Engineer: The target is an antitoxin from Enterobacterales, or possibly one domain of it: MTIMKTKYIVIIQRAWRNDSGIGIIYSSDQIGFDKRDKAIAHGFKLGEGDDFNIGVLVNDRLVSIDWMNKPVDTEPHVLREAEEQLCLI

The starting nanobody, numbered sequentially rather than by an antibody scheme, is: QVQLVESGGGLVQAGGSLRLSCTASGRTYGIEAMAWFRQAPGKEREFLATVIWDSGSTYYMDSVKGRFTISRDKGKNTVYLQMDSLKPEDTAVYYCTAYVGDYRSRNYWGQGTQVTVSS

Here is the predicted structure of the unmutated complex.
């Protein structure tokens, strides 16, 4: 029987722009929490109320980027990009 | 586009209680969360508590858990902070903030209300 292990991390997104294009930089202190509310509180502390998202990890794979408790990005290409930048894969 | 007004601050003796309020006005239908912070002189701004607007879920920093209670009234677009068992260390300017809009959220901040706890 496979156990689904869910963790929550704080993700900071920053837009970038240069002559080659535009995109998003993803960063995280990678502190994992077993409860969403703890990750949300950490995001408020870390960003002092500024922009942050919650990365939802299931079995160490990013399955959504949430605003608080609402999924806002579940597109596989976006999640893979974030995973690569965050060195989760 | 959103204005936040805190009220309820003041001078209180140690062991006393105060209730802070923060009312949002303007384009408020997109409020996703509201939170309380404080900043004491010479210190960094400190997160205290948050409430998720739709679910009512709350989270508190350990320093205030059990003494402070966050609550909200969705109909009035108001968040409250009930502060009990106040200590001189709670002396600070208290700020509310609101996450409003789409999932890329904009944080709006109030002007702050002073709480002074005398020994």

Analyst: All structures and changes in binding here are computed, with nothing measured in a lab.

Engineer: The first step puts tyrosine in place of Glu32, a CDR1 residue resting against the target's Trp67. Does that favour or disfavour binding?

Analyst: It is predicted to disfavour binding, so Glu32 stays. The model cannot place the variant reliably, leaving no contacts to explain why.

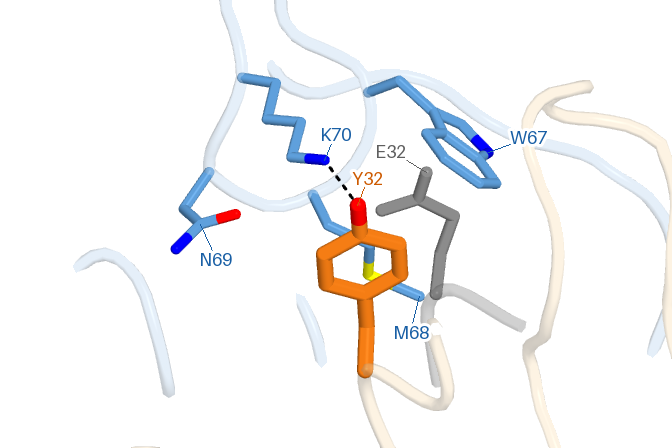
Tyrosine in place of Glu32 near the target's Trp67, Met68 and Lys70, with the old side chain gray, the new one orange and target residues blue. In every panel, a dashed line is a polar contact in that particular model; the text goes by what most predictions agree on, which may be fewer bonds.

Engineer: In CDR3, Tyr99 lies against the target's Phe44, Gly49 and Trp67 and hydrogen-bonds to Gly49's backbone. Would leucine in its place tighten or loosen the grip?

Analyst: Loosen it, by prediction, so the swap is dropped. Leucine cannot make that side-chain bond, but with the pose uncertain, the cause is too.

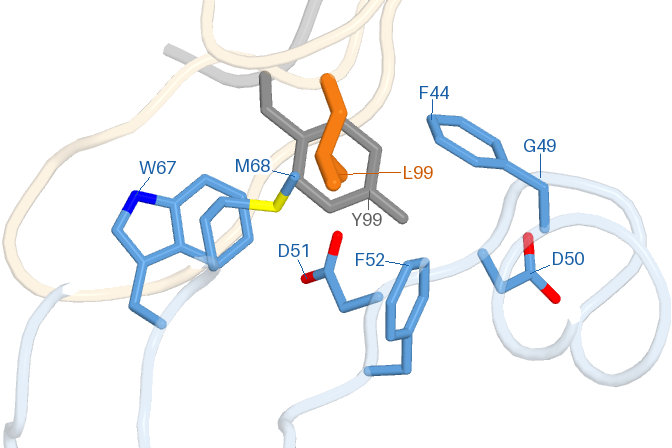
Leucine in place of Tyr99, with the target's Phe44, Gly49 and Trp67.

Engineer: Ser57 in CDR2 has no steady target contact. Does isoleucine in its place weaken or strengthen the association?

Analyst: Neither, in the model, and serine stays. Isoleucine only grazes the target's Asn69, probably burying too little surface to matter.

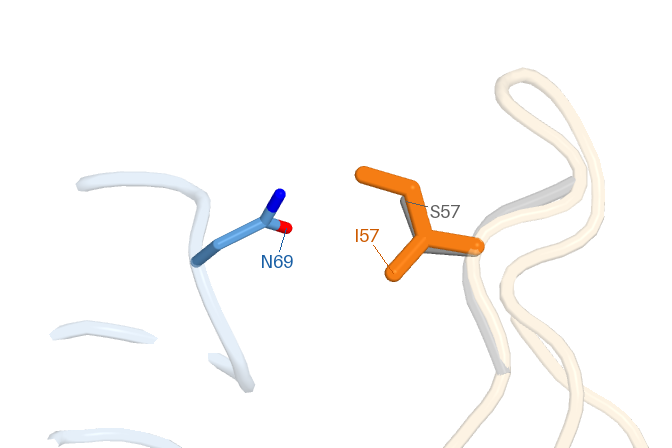
Isoleucine in place of Ser57 near the target's Asn69, with the old binder laid onto the new pose.

Engineer: Tyr59 in CDR2 leans on the target's Asp37. Is phenylalanine in its place positive, negative or null for affinity?

Analyst: Null, most likely, says the prediction, so tyrosine remains. The pose is unresolved, but the outcome suggests the hydroxyl adds little here.

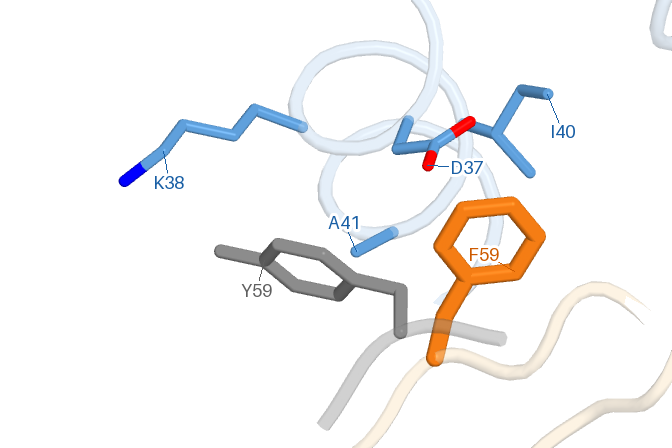
Phenylalanine in place of Tyr59, with the target's Asp37, Lys38 and Ala41.

Engineer: Consider serine in place of Thr50, which touches the target's Phe44 from CDR2. Does it raise, lower or preserve binding?

Analyst: It is expected to preserve it, and we keep threonine. Its methyl group may be dispensable, though there is no dependable pose to check.

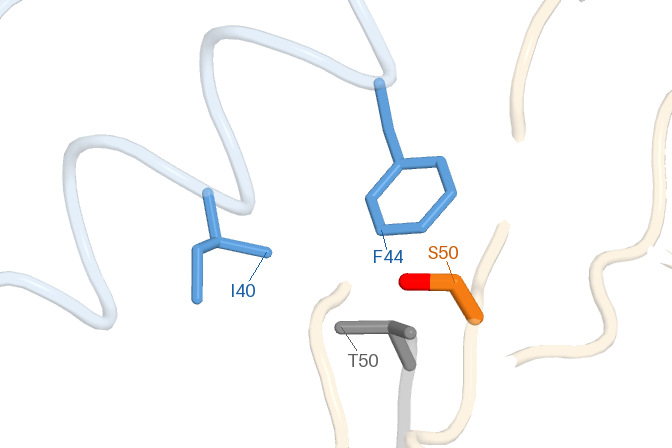
Serine in place of Thr50, with the target's Ile40 and Phe44.

Engineer: Now pair leucine in place of Tyr99 with glycine in place of Ser105, both CDR3 residues touching the target's Trp67. Upgrade or downgrade?

Analyst: A predicted sideways move, so neither is kept. Leu99 meets the target's Phe44, Phe52, Trp67 and Met68, while Gly105 skims its Asp51 and Trp67. Since leucine alone fared worse, glycine may give the loop freedom to seat it.

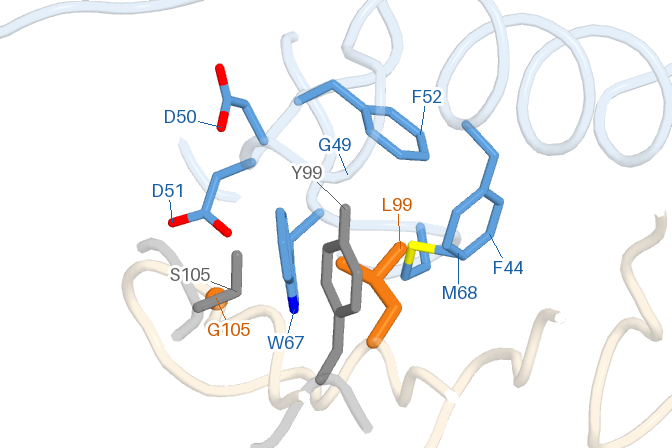
Leucine in place of Tyr99 and glycine in place of Ser105, with the target's Phe44, Phe52 and Trp67.

Engineer: What about proline in place of Tyr99, the residue bonded to the target's Gly49 backbone? Does it favour binding or disfavour it?

Analyst: The prediction favours it, making this the best design so far. Pro99 nestles against the target's Phe44, Trp67 and Met68, and the pose shifts. The binder's Arg45 now bonds to the target's Glu48 backbone and its Phe47 reaches the target's Lys45, while its Ile52 leaves Met68. Since leucine alone did not help, proline's compact, rigid ring may be what suits this hydrophobic patch.

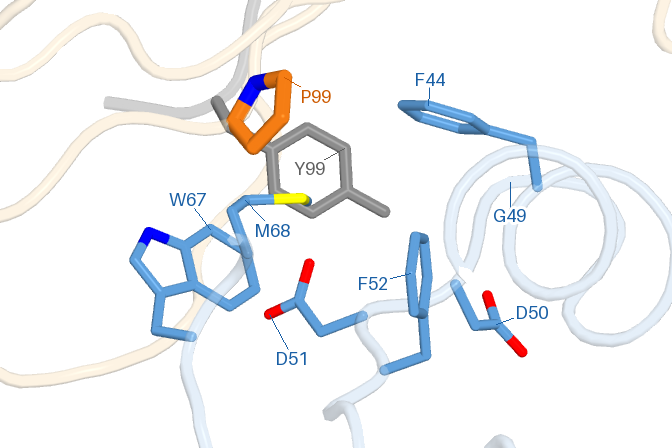
Proline in place of Tyr99, with the target's Phe44, Trp67 and Met68.

Engineer: Next door, Val100 just brushes the target's Trp67. Would threonine in its place tighten or loosen the grip?

Analyst: The modelled grip loosens, so valine stays. The two are similar in shape, so added polarity may be the trouble, but no trustworthy pose confirms that.

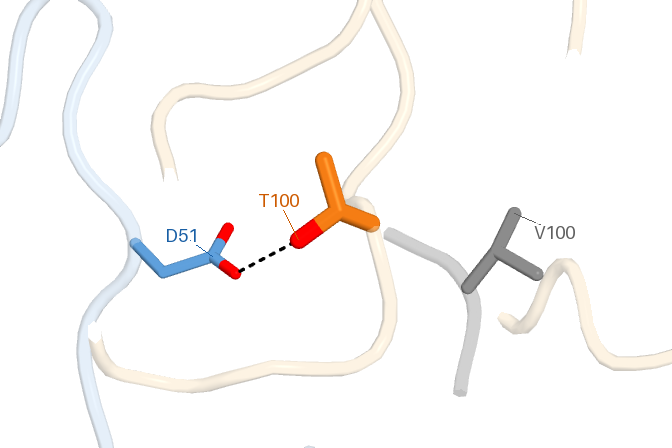
Threonine in place of Val100, with the target's Asp51.

Engineer: Gly101 in CDR3 also has only slight contact with the target's Trp67. Does tyrosine in its place weaken or strengthen the association?

Analyst: It greatly strengthens the predicted association, giving a new best design so far. Tyr101 lies against the target's Trp67 and Lys70, and the binder's Arg45 gains a salt bridge to the target's Asp50. The broad ring probably covers surface that glycine left bare.

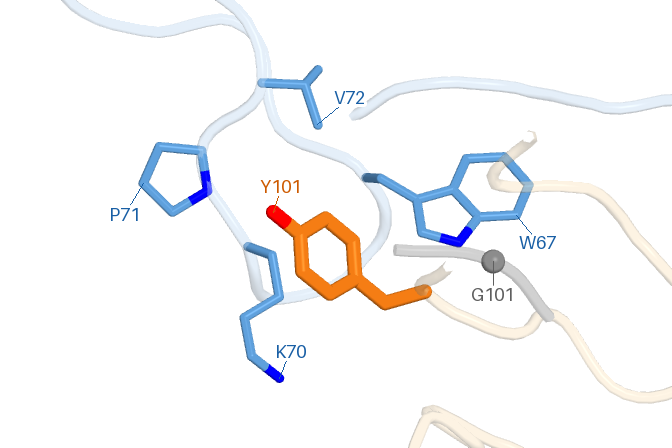
Tyrosine in place of Gly101, with the target's Trp67, Lys70 and Val72.

Engineer: Tyr59 now rests on Asp37, Lys38 and Ala41 of a target helix. How do you rate arginine in its place?

Analyst: Strongly negative for computed affinity, and it is discarded. The binder takes a different pose, with Arg59 at the target's Trp67. Given that phenylalanine was tolerated earlier, the helix probably suits a flat ring better than a flexible, charged chain.

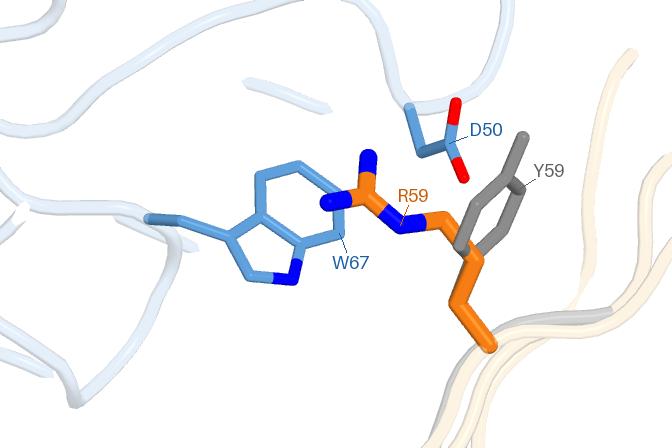
Arginine in place of Tyr59 near the target's Asp50 and Trp67, with the old binder laid onto the new pose.

Engineer: Consider valine in place of Ala35, which meets the target's Phe44 from CDR1, with lysine in place of Arg106, a CDR3 residue skimming its Asp51 and Trp67. What happens to binding?

Analyst: Predicted binding drops sharply, so both are left behind. Valine might crowd Phe44, but no reliable pose emerges, and either swap could be responsible.

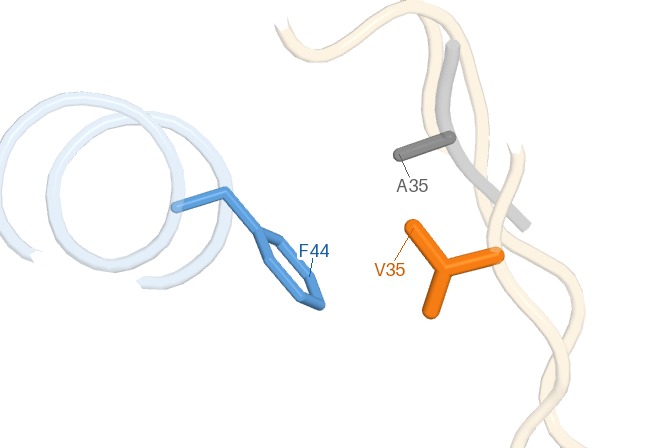
Valine in place of Ala35, with the target's Phe44.

Engineer: Ser105 sits against the target's Trp67. Is alanine in its place an upgrade or a downgrade?

Analyst: A predicted downgrade, so serine stays. Alanine still touches Trp67, and the binder's Asn107 now does too, but Asn107 loses its backbone hydrogen bond to the target's Asp51. A small rearrangement of the loop may explain the cost.

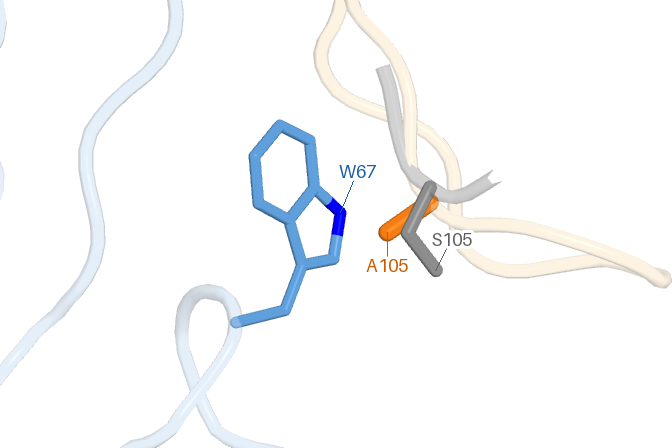
Alanine in place of Ser105, with the target's Trp67.

Engineer: Glu32 now touches the target's Met68 and forms a salt bridge with its Lys70. Does tyrosine in its place favour or disfavour binding in this setting?

Analyst: Neither, as modelled, so it is not adopted. Tyr32 hydrogen-bonds to the target's Asp37 and contacts Ile40, Met68 and Asn69. But the salt bridge goes, and the binder's Ala33, Ile52 and Ser55 each lose a contact, so gains and losses plausibly cancel.

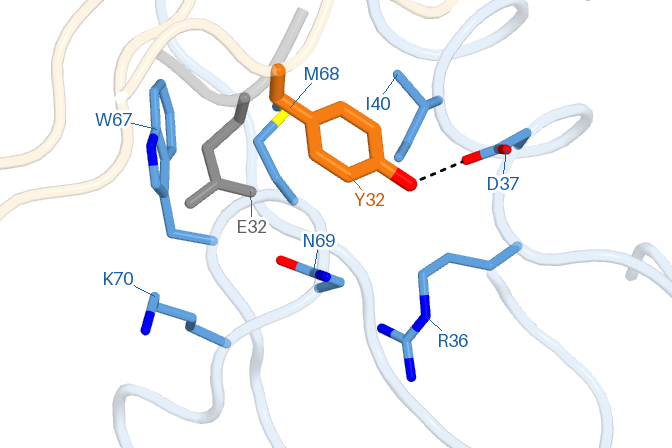
Tyrosine in place of Glu32, with the target's Asp37, Ile40, Met68 and Lys70.

Engineer: Thr50 lies against the target's Ala41 and Phe44. Would valine in its place tighten or loosen the grip?

Analyst: Neither, likely, by the prediction, and threonine stays. Valine keeps both contacts, and new ones from the binder's Ser57 and Tyr101 bring no clear gain. With serine also tolerated, this position seems to accept various small side chains.

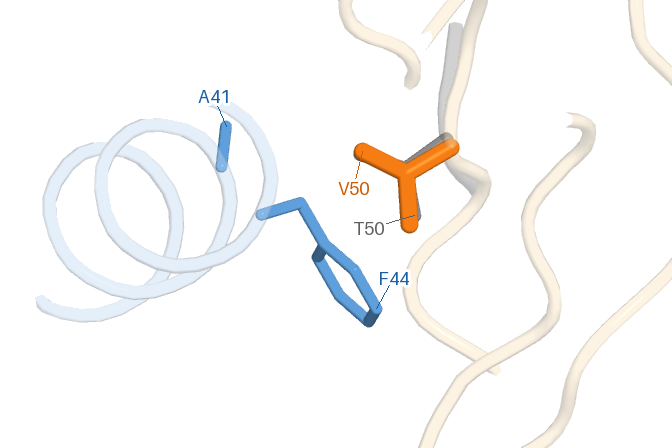
Valine in place of Thr50, with the target's Ala41 and Phe44.

Engineer: Take lysine in place of Tyr101, which covers the target's Trp67 and Lys70, plus lysine in place of Arg106, at the fringe of its Asp51 and Trp67. Weaker association or stronger?

Analyst: Far weaker in the model, so both are dropped. Trading the ring for a positive charge beside Lys70 could hurt. However, the pose is uncertain, and Lys106 appeared in another poor pair, so I cannot separate them.

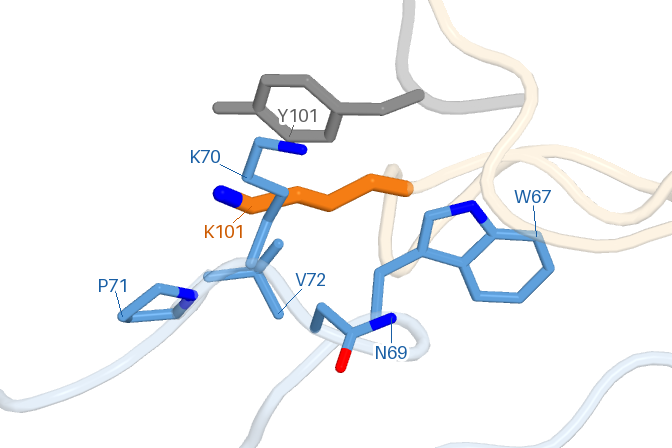
Lysine in place of Tyr101 near the target's Trp67 and Lys70, with the variant laid onto the earlier design's pose.

Engineer: Rate glycine in place of Tyr59, on the target's helix, combined with tyrosine in place of the lightly touching Arg106.

Analyst: Heavily negative for predicted affinity, and neither is kept. Gly59 hardly reaches the target's Ala41, Tyr106 only grazes its Trp67, and the binder's Asn107 loses its backbone bond to Asp51. Losing the ring at 59 is a plausible cause, but the swap at 106 may contribute.

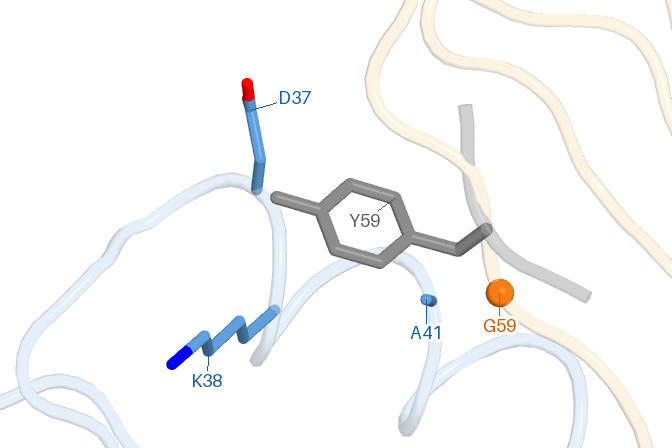
Glycine in place of Tyr59, with the target's Asp37, Lys38 and Ala41.

Engineer: Consider tyrosine in place of Glu32, the partner of the target's Lys70, with leucine in place of Asn107, which hydrogen-bonds from CDR3 to its Gly49 and Asp51. Is binding raised, lowered or preserved?

Analyst: Raised, by prediction, and both are kept. Tyr32 makes the same contacts as before. Leu107 gives up the side-chain bonds, retains the backbone bond to Asp51, and settles against the target's Phe44 and Trp67. The binder's Tyr101 also gains a hydrogen bond to the target's Asn69. Since Tyr32 alone was neutral in this design, leucine's hydrophobic contact probably makes the difference, though it may depend on Tyr32.

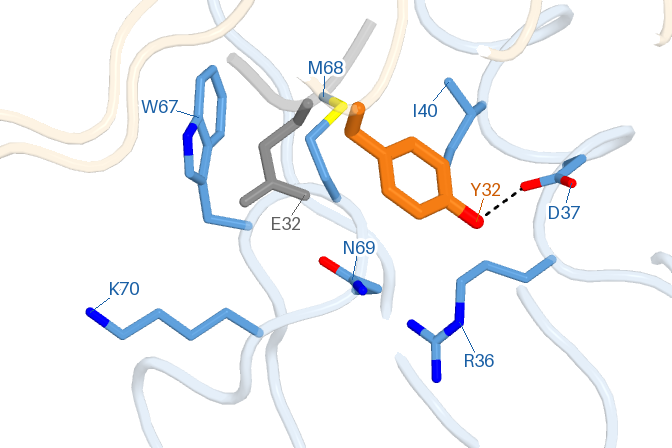
Tyrosine in place of Glu32, with the target's Asp37, Ile40, Met68 and Asn69.

Engineer: Which design is best overall?

Analyst: That one, carrying Tyr32, Pro99, Tyr101 and Leu107. It is predicted to bind far better than the start, with a confidently modelled interface: QVQLVESGGGLVQAGGSLRLSCTASGRTYGIYAMAWFRQAPGKEREFLATVIWDSGSTYYMDSVKGRFTISRDKGKNTVYLQMDSLKPEDTAVYYCTAPVYDYRSRLYWGQGTQVTVSS

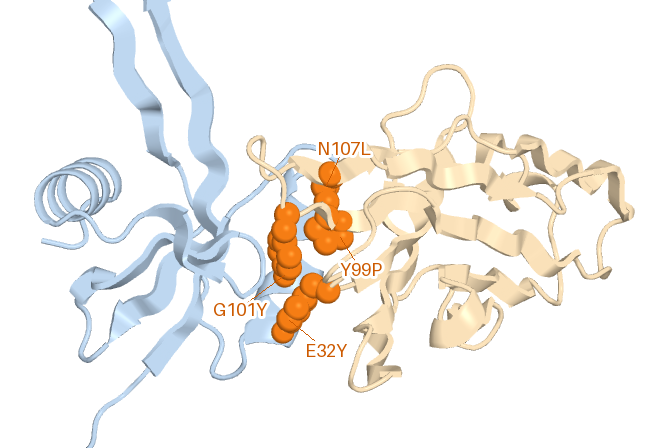
The whole final complex, with the target pale blue, the binder pale orange and side chains that differ from the start as orange spheres.

Engineer: So what does this target want from a binder?

Analyst: The predictions favour covering its Phe44, Trp67 and Met68 with hydrophobic side chains: a rigid proline at binder position 99, an aromatic ring at 101 and leucine at 107, the last seen only alongside Tyr32. They also favour a ring at 59 against the target's helix, while small residues suffice at 50. In the framework, Phe37 and Phe47 add cover over the target's Phe44, and Arg45 pairs with its acidic loop at Asp50.

They argue against arginine at 59, threonine at 100, alanine at 105 and probably anything that breaks the backbone bond from 107 to the target's Asp51. Valine at 35, glycine at 59, lysine at 101 and replacements for Arg106 are suspect, but appeared only in pairs.